# Fitting a nanobody to a charged helical surface

How do you cover oily side chains when charges crowd in on every side? That is the problem at this site on a DUF3310 domain-containing protein from Veillonella caviae, where helices present isoleucines, aromatics and a methionine among acids and bases. Our binder is a 120-residue nanobody.

Target sequence: MSDAVNHPSHYNQGAIEVIDFIEDRGFNFNVGNAVKYICRAPYKGKYVEDLQKAVFYLKRQRELNSKKKHKIGHLDVYDFAKHLPERLRIVIFIIDDISITNKIGRYYDMAIENLQEEIKIVQEDK

Starting nanobody: QVQLQESGGGLVQPGGSLRLSCTASESISGWLSIGWYRQISGKERELVARIRIESGIEDYSDSVKGRFTITRDNTKNTVYLQMNSLKRGDTAVYYCNAAERRGGVYYEIWGQGTQVTVSS

This is the structural model for those sequences.
Amino acid sequence: MSDAVNHPSHYNQGAIEVIDFIEDRGFNFNVGNAVKYICRAPYKGKYVEDLQKAVFYLKRQRELNSKKKHKIGHLDVYDFAKHLPERLRIVIFIIDDISITNKIGRYYDMAIENLQEEIKIVQEDK
Amino acid sequence: QVQLQESGGGLVQPGGSLRLSCTASESISGWLSIGWYRQISGKERELVARIRIESGIEDYSDSVKGRFTITRDNTKNTVYLQMNSLKRGDTAVYYCNAAERRGGVYYEIWGQGTQVTVSS
């Protein structure tokens, strides 16, 4: 398999890499995977499946009932997410706000709800 | 449909100041964020300043820190961008942007933009 198949064009081209943002925010396994799948969904040909994986990881994180916030990093969340479709960009903003909110569970629920709305819209178009 | 109305752009000399305003057509209570982005000619839109509504935390791009200040007036559903020590590189169209809450989910909305030109 050539490097072209494993070289996603969007999240590698001059923008903040997913792994750099994950490290900058100190995302754990669940949140890191959710962000990874959100960011790859538009570009890997399995849009709904990748968003469903992101929902799975966010639900796992939500079920822990952790009160742990993300690190406050130095990379700008808009610069990271600006090339994503609108609803996915908003989900990344919601996840990023967990670094500063005391309503941690509420924000995981908000992220899940917004992803599920996107999945519903796409499935109804088909 | 919620609308964002910008005003306050114009022509100013280097070192000068301008104050932009953005008024939402309804309450911004419960929204995720509201703020300012700019598009310098030939470049992509970039963050200038944003308020995260619940926390009150302000985000600034590095290029404007110490020179620009975002503030909000919830009684008028308005945010302001005070722009001091303006440089020629600040010349851009400035857009108000918000993540508005509707029915439990969020939508991004943009204003029409206002031109700021820094020239001697």

Every structure and outcome here is computed, and none is measured. Numbering runs sequentially along each chain, without an antibody scheme. Swaps are always in the binder, and each design is compared with the reference, the best so far.

## L32I/E108N

With L32I/E108N, predicted affinity is severely compromised. In the reference, CDR1's L32 rests on target F93 and I94, while CDR3's E108 pairs with target R89. The variant has no reliable pose, so we cannot tell whether branching at 32 or losing the charge is responsible.

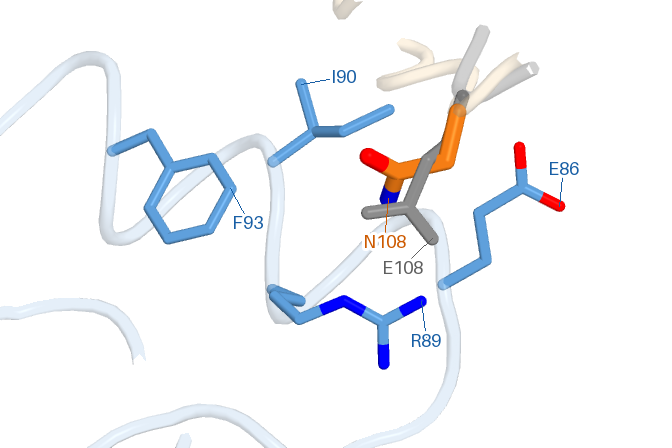
E108N, laid onto the earlier design's pose near target E86, R89, I90 and F93, with the old side chain gray, the new orange and the target's residues blue. Dashes in these pictures mark polar contacts in a single prediction; only those that persist from model to model count as bonds in the text.

## V105H

Predicted affinity following V105H turns out lower. This CDR3 valine lies against target N114. Histidine leans on target E117 instead, and binder Y106 and Y107 lose their contacts with target R87. The ring may unsettle the loop, and we keep valine.

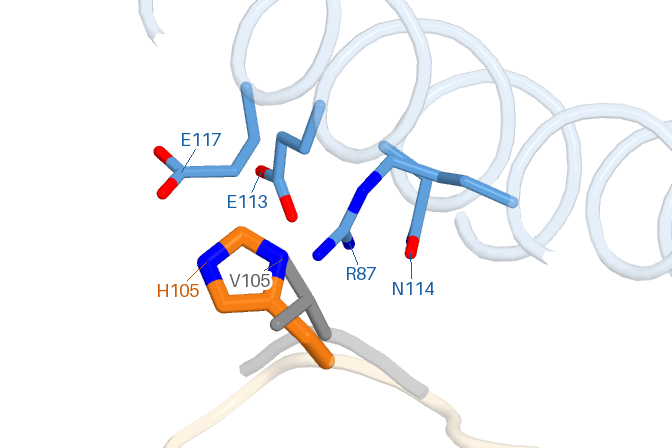
V105H with target R87, E113, N114 and E117.

## G104T/Y106F

For the binder carrying G104T/Y106F, modelled association is favored, making it our reference. Threonine, like glycine, only grazes target E113 and N114. Phenylalanine keeps tyrosine's packing on target I90, I94 and M110 and its backbone hydrogen bond to N114, though not the one to R87. Dropping a hydroxyl may suit that oily patch, or threonine may stiffen CDR3.

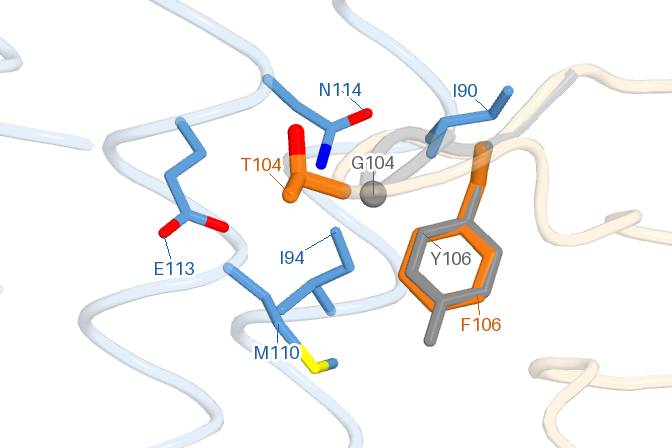
G104T/Y106F with target I90, I94, M110, E113 and N114.

## E54D/I57Y

E54D/I57Y improves predicted affinity, and both CDR2 swaps carry forward. The reference's glutamate hydrogen-bonds to target Y107. The shorter aspartate bonds to target T101 instead and forms a salt bridge with target K103. At 57, isoleucine touches target I100, while tyrosine also reaches target I72. Better charge pairing and broader packing could each contribute.

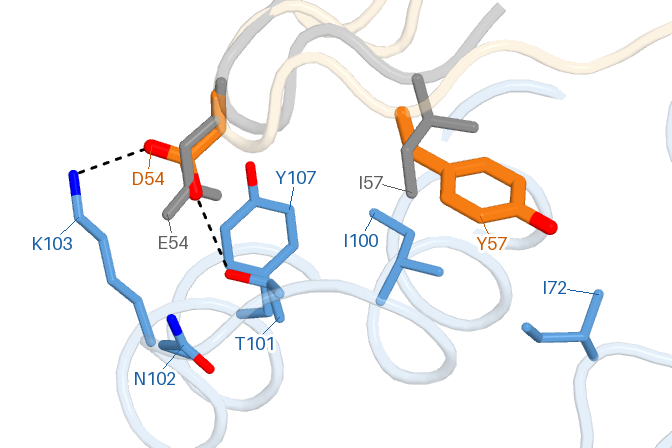
E54D/I57Y with target I72, I100, T101, N102, K103 and Y107.

## S33Q

Computed affinity after S33Q comes out higher, so the reference changes again. Serine has no lasting contact, whereas the longer glutamine reaches from CDR1 to target F93. Binder R50 also regains its starting salt bridge with target D76, although binder Y107 loses hold of target R87. The swap earns the credit, perhaps by covering the aromatic ring.

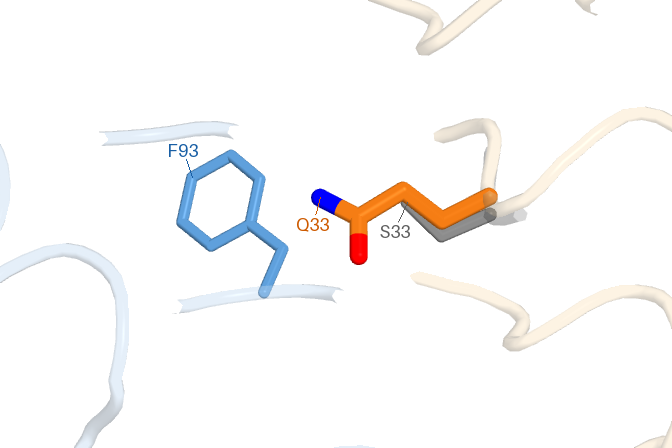
S33Q with target F93.

## L32R/R50W

With L32R/R50W, predicted association is strongly disfavored, and no trustworthy pose emerges. Arginine puts a charge where leucine covers target F93 and I94, and tryptophan removes CDR2's salt bridge to target D76. Either could be costly.

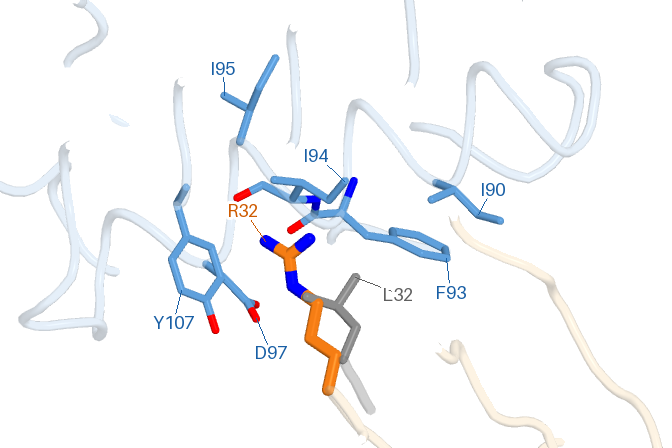
L32R, laid onto the earlier design's pose, with target I90, F93, I94, I95, D97 and Y107.

## R101L/V105L

R101L/V105L leaves predicted affinity essentially unaltered. Replacing binder R101 removes a positive charge near target R106, but the leucine finds no steady partner. At 105, leucine adds target E113 to valine's contacts with N114 and E117. These apparent gains bring no net benefit, and the reference stays.

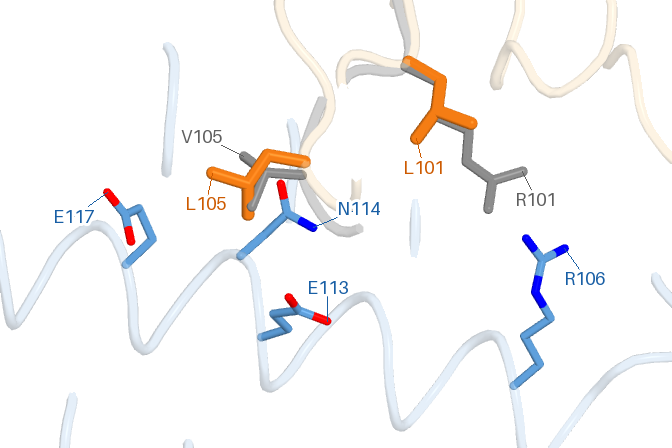
R101L/V105L with target R106, E113, N114 and E117.

## Q33A/F106Y

Modelled affinity following Q33A/F106Y is lower. Alanine loses glutamine's contact with target F93, and the bridge from binder R50 to target D76 disappears. Tyrosine still covers target I90, I94 and M110, and restores the backbone bond to R87. The drop fits the earlier benefit of Q33, though the hydroxyl may share the blame.

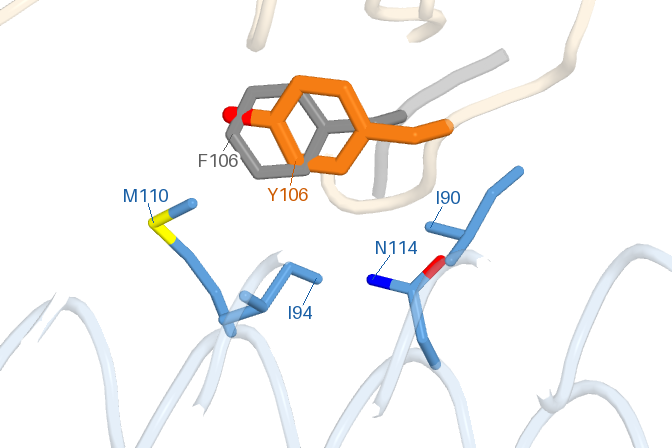
F106Y with target I90, I94, M110 and N114.

## F106I/Y107R

For the binder carrying F106I/Y107R, predicted association is disfavored. Isoleucine keeps phenylalanine's partners, target I90, I94, M110 and N114. Arginine, like the tyrosine before it, only brushes target E86 and I90, while binder V105 slips off N114. Perhaps a flat ring fills the patch better, or arginine is unwelcome near target R87; the contacts do not settle it.

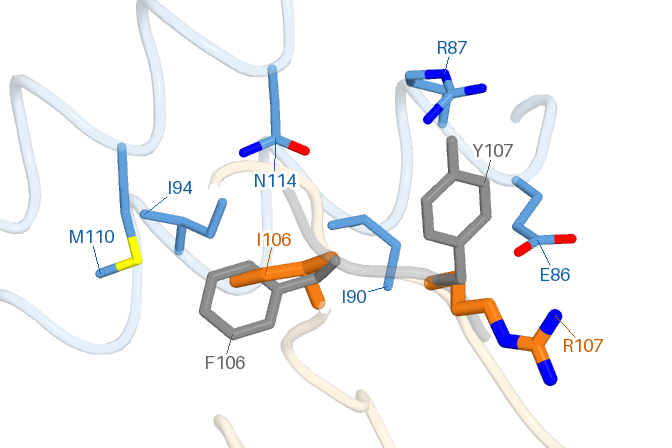
F106I/Y107R with target E86, R87, I90, I94, M110 and N114.

## A99I

With A99I, predicted affinity is about the same. This CDR3 alanine has no steady contact, and isoleucine reaches target I90 and F93. But binder Q33 loses F93, so one contact may simply replace another. We leave the reference as it is.

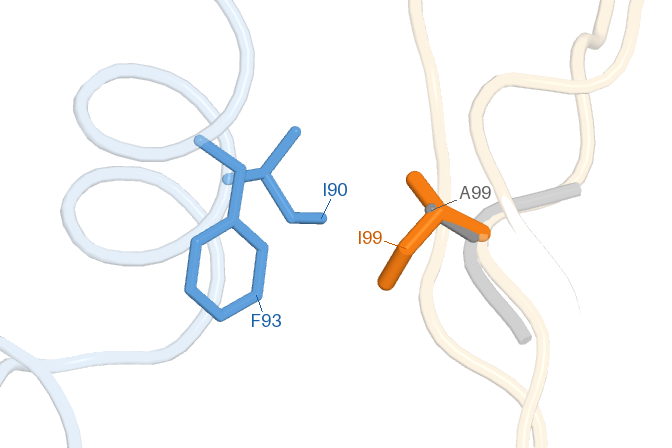
A99I with target I90 and F93.

## Y107D

Computed affinity following Y107D falls. The binder's tyrosine only skims target E86, R87 and I90. Aspartate makes a salt bridge with R87, but also sits close to the acidic E86. Repulsion and the cost of shedding water may outweigh the new pairing.

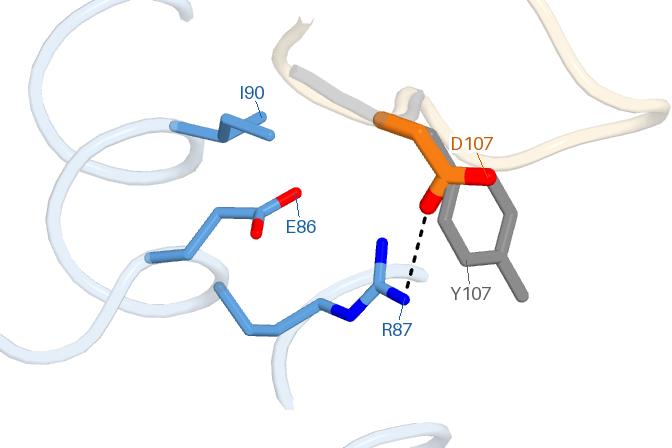
Y107D with target E86, R87 and I90.

## E58L/A99I/V105L

For E58L/A99I/V105L, modelled association is favored, and all three swaps enter the reference. I99 again covers target I90 and F93 as binder Q33 lets go. L105 keeps valine's partners, target N114 and E117. Position 58, in CDR2, has no steady contact before or after, while binder L32 gains one with target Y107.

Remember that A99I was neutral alone, as was V105L alongside R101L. The benefit could come indirectly from E58L or from the combination.

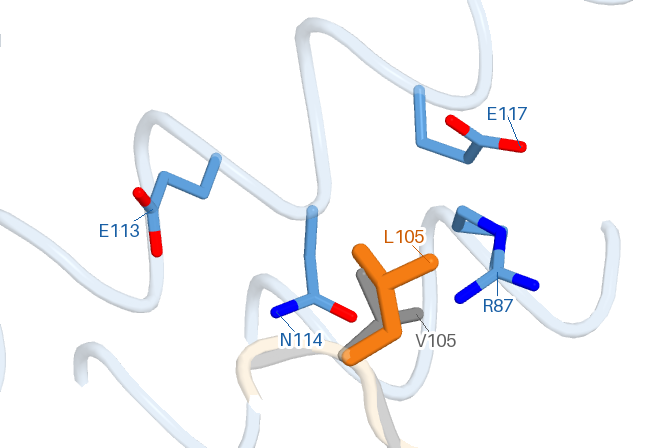
V105L with target R87, E113, N114 and E117.

## L32V/D54Y

L32V/D54Y compromises predicted affinity. Leucine sits against target F93, I94 and Y107, whereas the shorter valine only grazes target I94, D97 and M110. Tyrosine at 54 still touches target K103 but gives up the salt bridge, the hydrogen bond to target T101 and the packing on target Y107. Both losses are plausible causes.

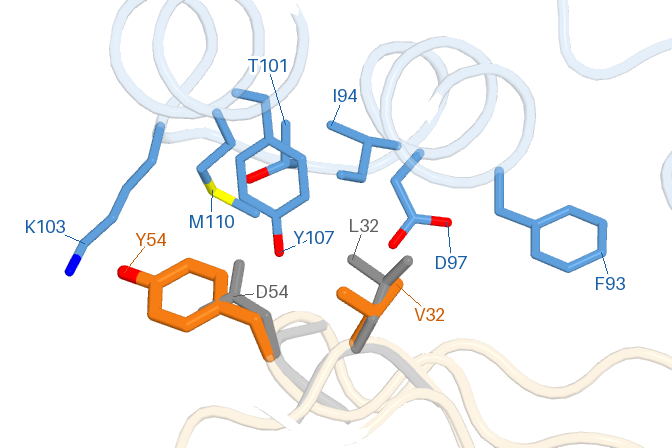
L32V/D54Y with target F93, I94, D97, T101, K103, Y107 and M110.

## T104I

Predicted affinity after T104I is roughly unchanged. In this reference, threonine touches and hydrogen-bonds to target E113. Isoleucine loses both interactions but keeps the backbone bond to target N114, suggesting that the hydroxyl is dispensable. Threonine stays.

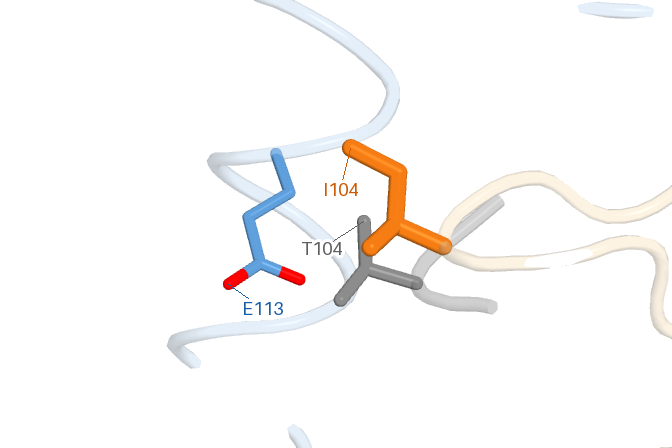
T104I with target E113.

## L105A/F106D

For the binder carrying L105A/F106D, computed association is heavily disfavored, and the pose becomes uncertain. Alanine shortens the side chain lying on target N114 and E117, and aspartate puts a charge where phenylalanine covers target I94 and M110. Burying that acid is a likely penalty, though neither swap is tested alone.

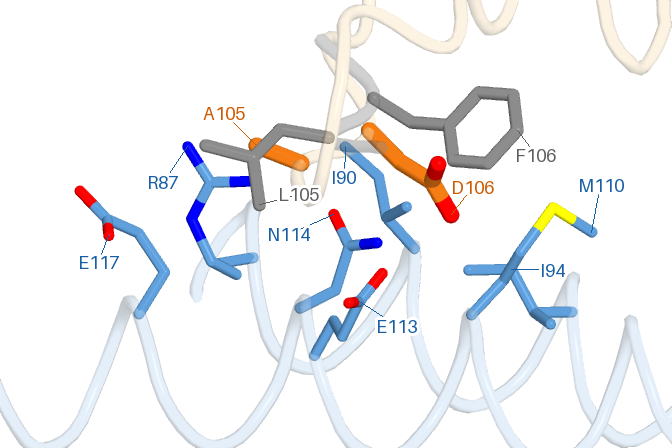
L105A/F106D, laid onto the earlier design's pose, with target R87, I90, I94, M110, E113, N114 and E117.

## What this target asks of a binder

The best design carries S33Q/E54D/I57Y/E58L/A99I/G104T/V105L/Y106F. Its interface is confidently modelled, and it is predicted to bind far better than the start.

Final nanobody: QVQLQESGGGLVQPGGSLRLSCTASESISGWLQIGWYRQISGKERELVARIRIDSGYLDYSDSVKGRFTITRDNTKNTVYLQMNSLKRGDTAVYYCNAIERRGTLFYEIWGQGTQVTVSS

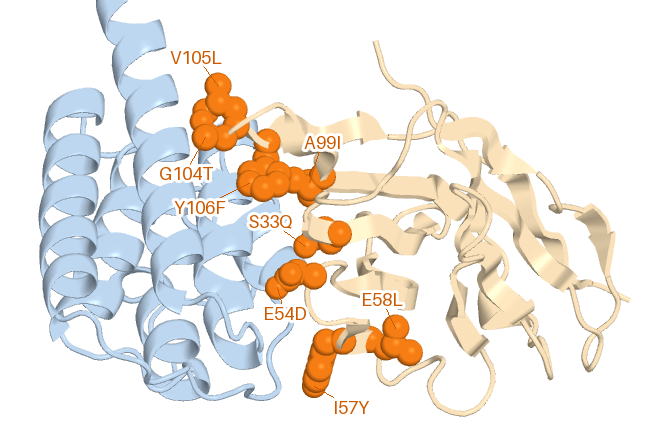
The whole final complex, with the target pale blue, the binder pale orange and the side chains that differ from the start as orange spheres.

The predictions favor a nonpolar center, with binder L32, I99 and F106 together covering target I90, F93, I94 and M110. Beside it, they favor an aliphatic residue at binder 105 along target N114 and E117, and a tyrosine at 57 spanning target I72 and I100. Glutamine at 33 helps when introduced, although it no longer touches F93 once I99 is present. Binder 104 accepts threonine or isoleucine.

Around that center, the favored design matches charges. Binder D54 pairs with target K103, R50 with target D76, R52 with target D96 and D97, E108 with target R89, and framework E44 with target K82. Framework Y37 and W110 rest on target Y78. None of these is tested by a lone swap.

The predictions argue against histidine at binder 105 and aspartate at 107. Less directly, since the evidence comes from paired swaps, they discourage replacing L32, putting an acid or isoleucine at 106, or giving up the salt bridges at 50, 54 and 108. Among neighbors of mixed charge, a new salt bridge alone does not guarantee better predicted binding.